# Design review: an antibody Fv against a GNAT family N-acetyltransferase

The starting design was a 226-residue antibody Fv directed at a GNAT family N-acetyltransferase. How it sat on the target was unclear, because modelling could not place it with confidence. All structures and binding outcomes here are predictions from computed complexes, and none was measured.

Target sequence, possibly a single domain: MDRRALHAALVEARIPGGYYRIEGVHEPAPTPPDFLFVRRSGDTGWETGAFERGAYEVIARHPDEATACAHLLSLLV

Starting design: VH: QVQLVQSGAEVKKPGASVKVSCKAFGYTSDDLGIHWVRQAPGQGLEWVGWIFLDNGVTNYAQKFQGRVTMTRDTSISTAYMELSRLRSDDTAVYYCARPRGILRGFGIWGQGTMVTVSS VL: DIQMTQSPSSVSASVGDRVTIACRASESISDLFNWYQQRPGKAPQLLIYAGNRLDSGVPSRFSGSGSGTDFTLTINSLQPEDFATYYCQQRHLMLSTFGGGTKLEIK

The two are predicted to dock like this:
């Protein structure tokens, strides 16, 4: 599962688009106050986490995009 | 601080409907939705559903599909839960609640509204 | 639908004891898993969110652990104010399910 497939799955599940941010695929503007995210971390890594009242909190680090996307899907669906 | 204040107790007959209100004070621009949870006397907590205040999108527990309607009036920061075709086993305290953040559980609860359904 | 089975349904313990409460999901779930305390006549209060994180102001004698299908709440060195009913909760943004509750009685 890549980020585009993740976005399609979240839309199919009717998750409101303001609850998540998928770097490079779905980046709501203006920035919502609270959301879960998947993003690149460094050169090769990936992170899933939350943005909450102006602060980022990393939930997990992942070796590849597929693992990170699966994790964000599991937090939302 | 955000505070949720609910409408007063209701006594209803079977077959009637009840509408409970939940007004938010200390509102922020964050919309994490309003959740409804009920608790029958001596029983556990039961999630009923939720509504986003900004766009009115709802999601209900399957048990309540077809009998519950959640609405809102954003001009007064108020959510409503209406339960129709009441039965005696709908007797419960009905709470509204919201999370303090996406990862957090329900940290803000209303005081509860007792709904008694008696024949 | 996900079912949350909470055990035991009640437990009696003495001040100073360690108490463990378990919750089992009918299928593997995310770590968006919460624990609540409810005192008689009061609304529930959040204790633990995201599996193991203490809510603000919650004493450190409370802890949460587990993943997948099996989650636990542990109270170390039980205090008189811990007399209450405890609920687990599975939470997705769109859906939620509570466990049946565990009544903790001080012996």
């Amino acid at each position: 599962m890549d980020r585009r497939a993740l976005h399609a799955a979240l839309v199919e599940a009717r998750i409101p688009g303001g609850y998540y941010r998928i770097e490079g695929v779905h980046e709501p503007a203006p920035t919502p106050p609270d959301f879960l995210f998947v993003r690149r971390s460094g050169d090769t890594g990936w992170e899933t986490g939350a943005f909450e009242r102006g602060a980022y909190e990393v939930i997990a680090r992942h070796p590849d995009e597929a693992t990170a996307c699966a994790h964000l899907l599991s937090l939302l669906v | 601080q955000v505070q949720l204040v609910q409408s007063g107790a209701e006594v209803k007959k079977p077959g009637a409907s009840v509408k409970v209100s939940c007004k938010a004070f200390g509102y922020t621009s964050d919309d994490l939705g309003i959740h409804w949870v009920r608790q029958a006397p001596g029983q556990g907590l039961e999630w009923v559903g939720w509504i986003f205040l900004d766009n009115g999108v709802t999601n209900y527990a399957q048990k309540f599909q077809g009998r519950v309607t959640m609405t809102r009036d954003t001009s007064i920061s108020t959510a409503y839960m209406e339960l129709s075709r009441l039965r005696s086993d709908d007797t419960a305290v009905y709470y509204c609640a919201r999370p303090r953040g996406i990862l957090r559980g329900f940290g803000i609860w209303g005081q509860g509204t007792m709904v008694t359904v008696s024949s | 639908d996900i079912q949350m089975t909470q055990s035991p349904s009640s437990v009696s313990a003495s001040v100073g004891d360690r108490v463990t409460i378990a919750c089992r999901a009918s299928e593997s779930i995310s770590d968006l898993f919460n624990w609540y305390q409810q005192r008689p006549g009061k609304a529930p209060q959040l204790l633990i969110y995201a599996g193991n994180r203490l809510d603000s102001g919650v004493p450190s004698r409370f802890s949460g652990s587990g993943s997948g299908t099996d989650f636990t709440l542990t109270i170390n060195s039980l205090q008189p104010e811990d007399f209450a009913t405890y609920y687990c909760q599975q939470r997705h943004l769109m859906l939620s399910t509570f466990g049946g509750g565990t009544k903790l009685e001080i012996k």

Numbering runs sequentially along each chain, without an antibody scheme. Binder residues are marked VH or VL, and unmarked residues belong to the target. Each round was built on and compared with the best design so far, called the reference.

## CDR-H3 and the surrounding loops

Round 1 made the replacement VH Leu103→Tyr in CDR-H3, where the leucine's contacts were unknown. It produced tighter predicted binding and became the reference. The Fv now had a defined position, with the tyrosine lying against target Ile59 and making a backbone hydrogen bond with Glu52. The larger ring probably helped seat the loop on these strand residues.

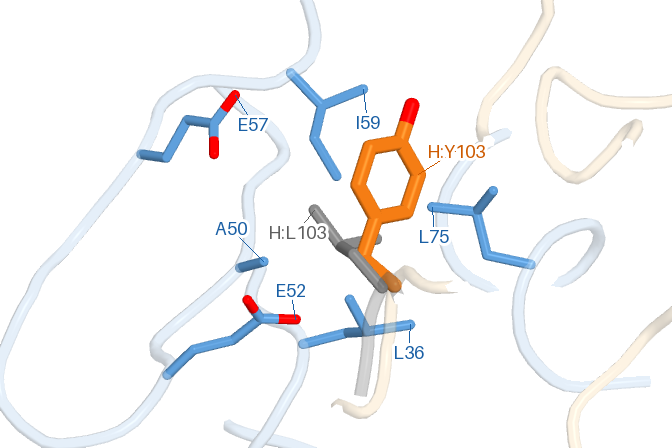
VH Leu103→Tyr near target Glu52, Ile59 and Leu75, with the old side chain gray, the new one orange and target residues blue. Throughout, dashed lines are the polar contacts of just the one model drawn; the discussion ignores those that don't recur across predictions.

Round 2 combined VH Asp30→Asn + VH Asp31→Tyr + VL Arg53→His. VH Asp30 had formed a salt bridge with target Arg53 while resting against the like-charged Asp34. VH Asp31 had a backbone hydrogen bond with Tyr19, and VL Arg53 a salt bridge with Glu57. Predicted binding was diminished in this mutant, and it was dropped. It could no longer be placed reliably. Losing the charged partners of both salt bridges is a plausible cause, though no replacement was tested alone.

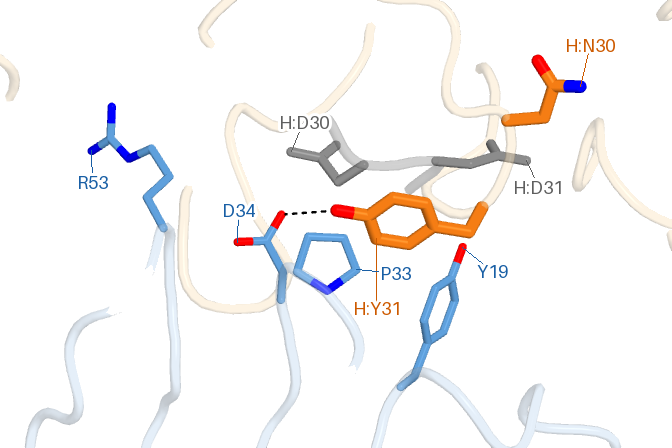
VH Asp30→Asn + VH Asp31→Tyr beside target Tyr19, Pro33, Asp34 and Arg53.

Round 3 tried VH Arg100→Val + VH Gly101→Ser. The arginine had a backbone hydrogen bond with target Arg53, and the glycine only grazed Asp34 and Glu52. The upshot was a variant predicted to bind about as well, so the reference stood. The serine touched and hydrogen-bonded to Glu52, but the valine scarcely reached target Arg53, and VH Ile102 and VH Tyr103 lost their backbone bonds with Glu52. Gains and losses may have cancelled.

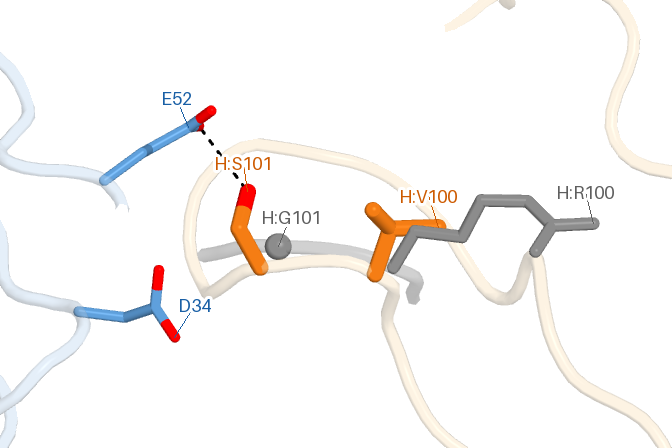
VH Arg100→Val + VH Gly101→Ser beside target Asp34 and Glu52.

Round 4 paired VH Tyr103→Phe + VL Leu32→Trp. The tyrosine had engaged Glu52 and Ile59, and the leucine had rested on Leu75. Given these replacements, predicted binding dropped sharply, and neither was kept. No dependable pose remained. The tryptophan may have crowded Leu75, or the tyrosine hydroxyl may have mattered, and this round could not separate the two.

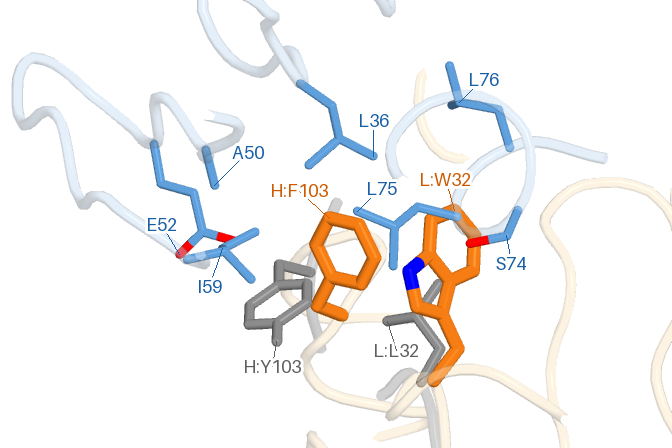
VH Tyr103→Phe + VL Leu32→Trp laid onto the earlier design's pose, near target Glu52, Ile59 and Leu75.

Round 5 introduced VH Gly101→Asp + VH Ile102→Ala. The glycine lay just within reach of Asp34 and Glu52. The isoleucine nestled among Tyr19, Asp34, Phe35 and Leu36, with a backbone hydrogen bond to Glu52. The modelled interaction lost a great deal of strength against the reference, which stayed in place. The variant's position was uncertain. Alanine probably left a largely hydrophobic patch unfilled, and aspartate may have been repelled by the two nearby acids.

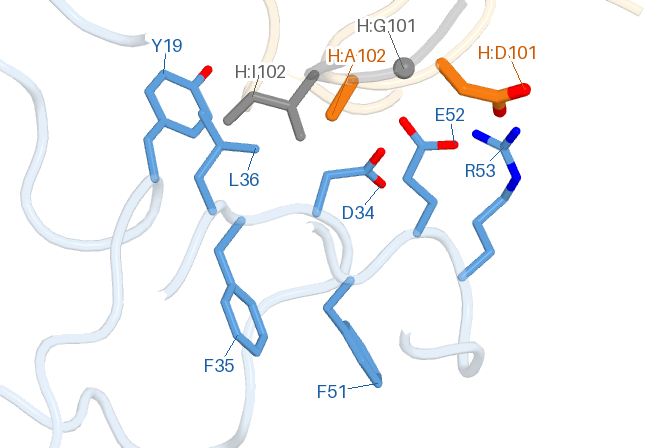
VH Gly101→Asp + VH Ile102→Ala laid onto the earlier design's pose, near target Tyr19, Asp34, Phe35, Leu36 and Glu52.

Round 6 tested VH Ile102→Leu, changing the same isoleucine between Tyr19 and the Asp34 to Leu36 strand. The computed verdict was beneficial, and this became the reference. Leucine kept Tyr19, Phe35 and Leu36, while VH Tyr103 gained contact with Leu75 and VH Arg104 with Glu52. Both VH102 and VH103 lost their backbone bonds to Glu52. Moving the side chain's branch point apparently allowed packing that was worth more than those bonds.

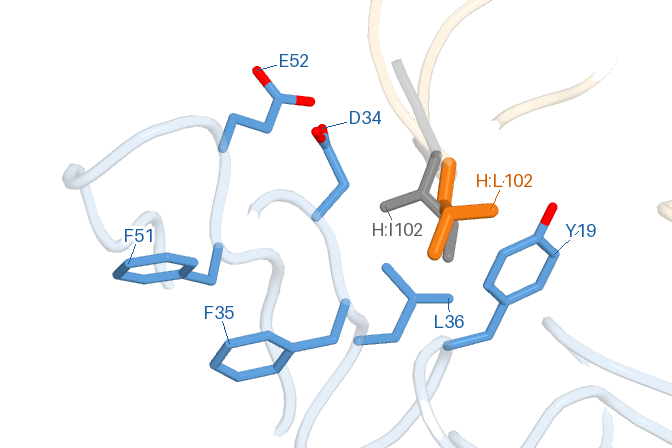
VH Ile102→Leu among target Tyr19, Asp34, Phe35 and Leu36.

## The VL loops and CDR-H2

Round 7 made VL His92→Thr in CDR-L3, where histidine had brushed Ser74 and Val77. This left predicted binding essentially unaltered, and the variant was not adopted. Threonine lay against Leu76 and Val77, and VL Leu93 gained a main-chain hydrogen bond with Leu75. Across the interface, VH Asp30 lost its salt bridge with target Arg53, perhaps offsetting the gains.

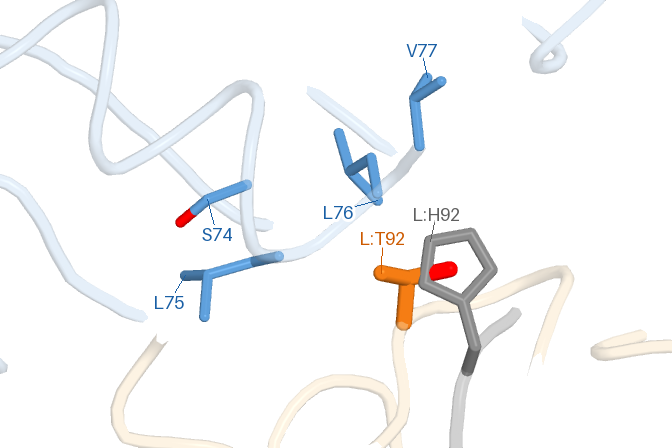
VL His92→Thr beside target Ser74, Leu75, Leu76 and Val77.

Round 8 tried VL Asp31→Ile in CDR-L1, where aspartate had only glancing contact with Ile59, His71 and Leu75. The mutant's expected binding was diminished, so aspartate stayed. Isoleucine merely skimmed Leu75. VH Tyr103 exchanged Leu75 for Ala50 and a hydrogen bond to Glu57, and VL Leu93 lost Ile15. The hydrophobic side chain seems to have disturbed its neighbours while adding little packing of its own.

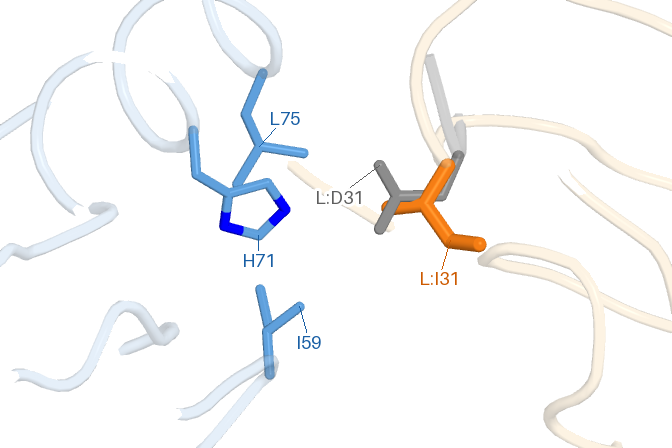
VL Asp31→Ile near target Ile59, His71 and Leu75.

Round 9 joined VH Phe52→Tyr + VL Leu93→Ile. Both old residues had leaned on Tyr19, and the leucine also on Ile15. This variant turned out to bind better in the prediction, and both replacements were carried forward. Each kept Tyr19, with the tyrosine adding Pro16 and the isoleucine trading Ile15 for Leu76. VL Met94 took over Ile15, and VH Leu102 reached Asp34. Fuller packing around Tyr19 is the likely reason, with credit going to the pair.

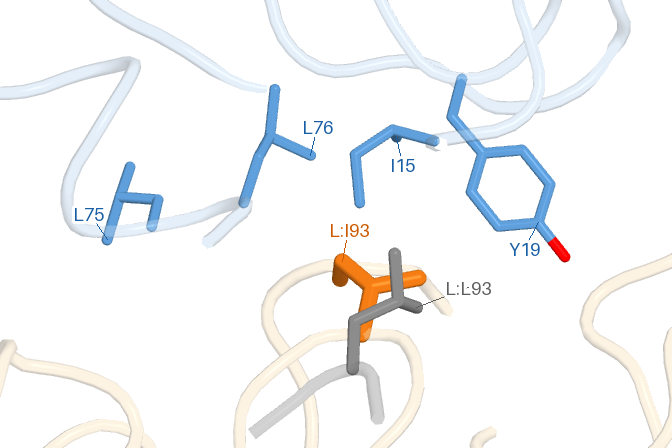
VL Leu93→Ile among target Ile15, Tyr19, Leu75 and Leu76.

Round 10 combined VH Val57→Asn + VH Pro99→Leu + VL His92→Thr. The valine had hardly reached Arg14, and the proline had no consistent target contact. The histidine by now touched Val77 and hydrogen-bonded to its backbone. With these replacements predicted binding rose, and all three entered the reference. Asparagine hydrogen-bonded to Arg14, leucine stayed off the target, and threonine touched Val77 without the hydrogen bond. VH Arg100 lost its backbone bond with target Arg53. A polar partner for Arg14 may have helped, but so might a reshaping of CDR-H3 once the proline was gone.

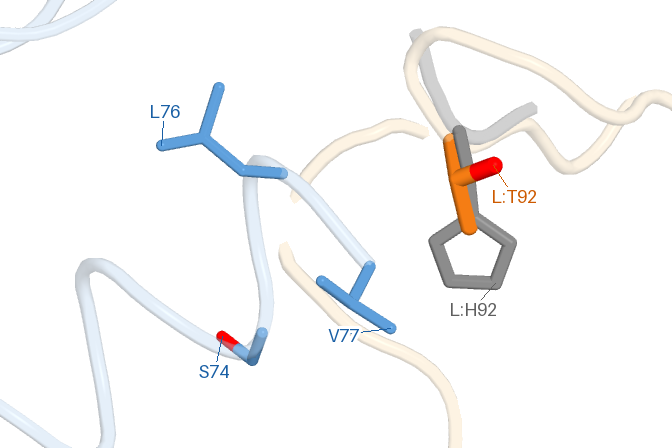
VL His92→Thr near target Ser74, Leu76 and Val77.

## CDR-H1, CDR-L1 and the rim

Round 11 made VH Leu32→Tyr in CDR-H1, where leucine had pressed against Tyr19. The computed interaction lost strength against the reference, and leucine was retained. The new ring touched and hydrogen-bonded to Asp34 instead of meeting Tyr19. That polar contact was probably poor compensation for the lost hydrophobic packing.

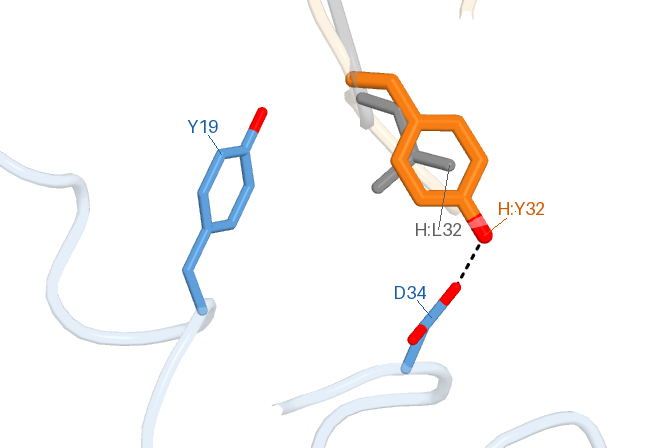
VH Leu32→Tyr with target Tyr19 and Asp34.

Round 12 tried VH Asn55→Asp + VL Ser30→Asn + VL Asp31→Tyr. VH Asn55 had no lasting target contact, and VL Ser30 sat against Ser74. VL Asp31 now hydrogen-bonded to His71 and touched Leu75. The predicted effect was detrimental, and the set was discarded. VH Asp55 stayed clear of the target, while VL Asn30 added a hydrogen bond to the Ser74 backbone. VL Tyr31 lay on Ile59 and His71 without a hydrogen bond, and both it and VH Tyr103 were out of contact with Leu75. Those losses may have outweighed the new bond.

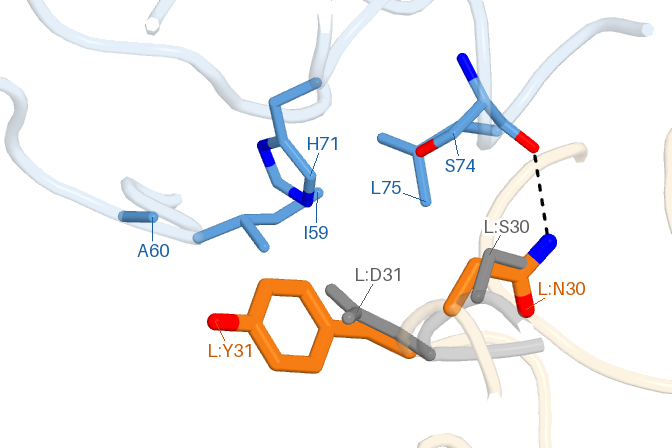
VL Ser30→Asn + VL Asp31→Tyr near target Ile59, His71, Ser74 and Leu75.

Round 13 tested VH Thr28→Gln, where threonine had just grazed target Arg53. It produced no appreciable change in modelled binding and was not kept. Glutamine found no stable partner, suggesting that this rim position contributed little.

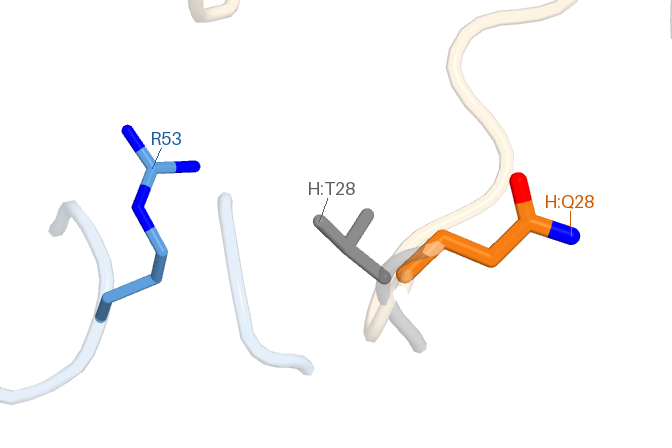
VH Thr28→Gln near target Arg53.

Round 14 made VH Thr58→Ser in CDR-H2, where threonine had faint contact with Arg14. Predicted binding was preserved in the mutant, and the reference was unchanged. Serine made no persistent contact, so the missing methyl group was probably dispensable.

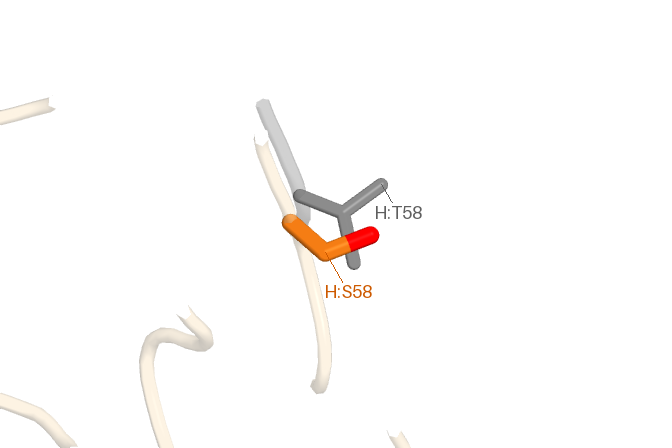
VH Thr58→Ser, with no target residue close enough to be drawn.

Round 15 paired VH Gly101→Ser + VL Ser30→Asn. The glycine had brushed Glu52, and the serine had rested on Ser74. In short, the variant was expected to bind about the same, and it was set aside. VH Ser101 hydrogen-bonded to Glu52, while VL Asn30 bonded to the Ser74 backbone and reached Leu75. However, VH Tyr103 and VL Asp31 both lost Leu75. The new bonds may only have repaid that loss and the cost of displacing water.

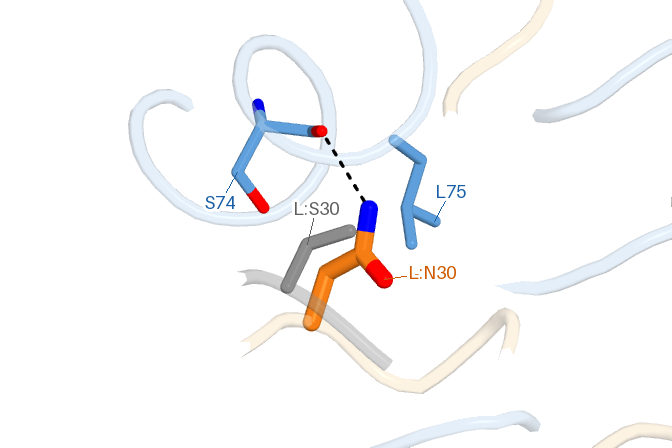
VL Ser30→Asn beside target Ser74 and Leu75.

## VL along the target's C-terminal helix

Round 16 tried VL Ile93→Trp, where isoleucine had bridged Tyr19 and Leu76. Given tryptophan, predicted binding dropped, so isoleucine remained. The ring kept both contacts and added Ile15 and Pro16. However, VL Thr92 lost Val77, and CDR-H1 contacts shifted, with VH Asp30 losing its salt bridge to target Arg53. The extra bulk may have tilted the whole Fv.

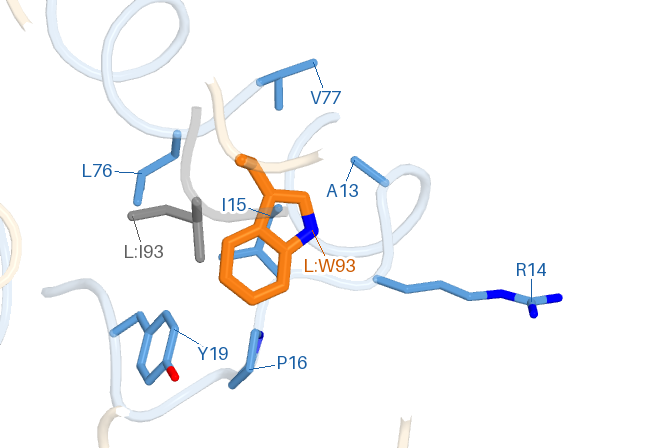
VL Ile93→Trp among target Ile15, Pro16, Tyr19, Leu76 and Val77.

Round 17 combined VH Asn55→Asp + VL Asp31→Tyr. The asparagine had stood off the target, while the aspartate hydrogen-bonded to His71 and touched Leu75. The modelled interaction lost strength against the reference, and the pair was rejected. VL Tyr31 touched His71 and Leu75 but made no hydrogen bond, and VH Asp30 lost Pro33 and its salt bridge. Together with rounds 8 and 12, this suggested a preference for a small polar residue at VL31. VH Asp55 again made no contact, but it accompanied the tyrosine both times, so its charge could not be excluded as a cause.

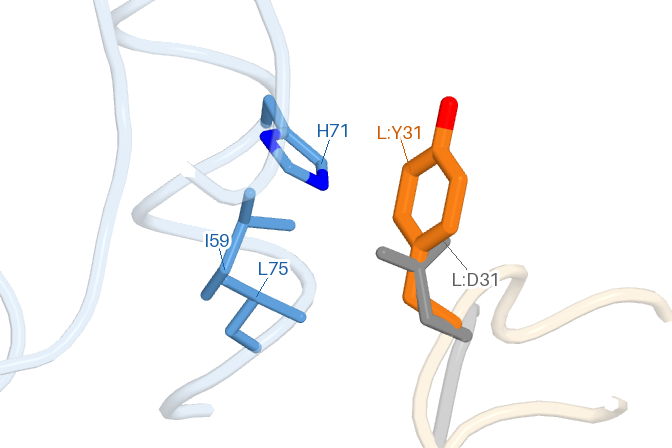
VL Asp31→Tyr near target Ile59, His71 and Leu75.

## The whole interface

The best design was the reference from round 10, predicted to bind far better than the start and modelled with a confident interface. It carried VH Phe52→Tyr + VH Val57→Asn + VH Pro99→Leu + VH Ile102→Leu + VH Leu103→Tyr + VL His92→Thr + VL Leu93→Ile.

Final design: VH: QVQLVQSGAEVKKPGASVKVSCKAFGYTSDDLGIHWVRQAPGQGLEWVGWIYLDNGNTNYAQKFQGRVTMTRDTSISTAYMELSRLRSDDTAVYYCARLRGLYRGFGIWGQGTMVTVSS VL: DIQMTQSPSSVSASVGDRVTIACRASESISDLFNWYQQRPGKAPQLLIYAGNRLDSGVPSRFSGSGSGTDFTLTINSLQPEDFATYYCQQRTIMLSTFGGGTKLEIK

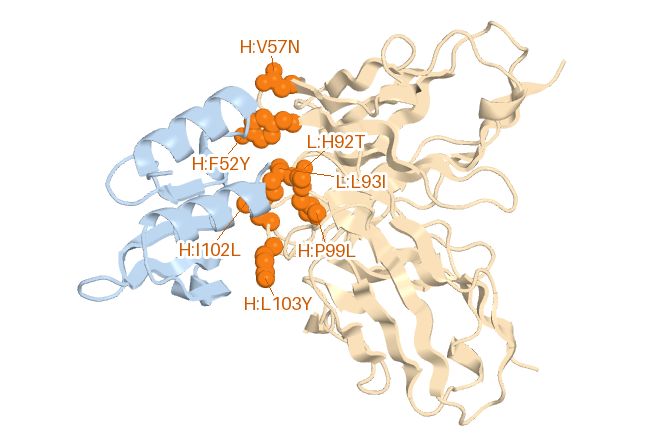
The whole final complex, with the target pale blue, the binder pale orange and side chains that differ from the start as orange spheres.

The predictions favor a close hydrophobic enclosure of target Tyr19, supplied here by VH Leu32, VH Trp50, VH Tyr52, VH Leu102 and VL Ile93, with VL Met94 on nearby Ile15. The clearest single-replacement evidence supports leucine at VH102, which also covered Phe35 and Leu36, and tyrosine at VH103, which spanned Ile59 and Leu75. VL Leu32 and VL Thr92 extended that packing over Leu75 and Val77.

Around this core, the predictions favor matched polar partners: VL Asp31 for His71, VH Asn57 for Arg14, and salt bridges from VH Asp30 to target Arg53, VH Arg104 to Glu52 and VL Arg53 to Glu57. Most of these were never tested singly. VH28 and VH58 tolerated the polar replacements tried, and added hydrogen bonds from VH101 or VL30 brought no net predicted gain in the combinations tested.

The predictions disfavor large aromatics at VH32 and VL93, and hydrophobic or bulky residues at VL31. On evidence from combined replacements only, they also argue against removing the outer salt bridges, placing an acid at VH101 while shrinking VH102, and enlarging VL32 while removing the VH103 hydroxyl.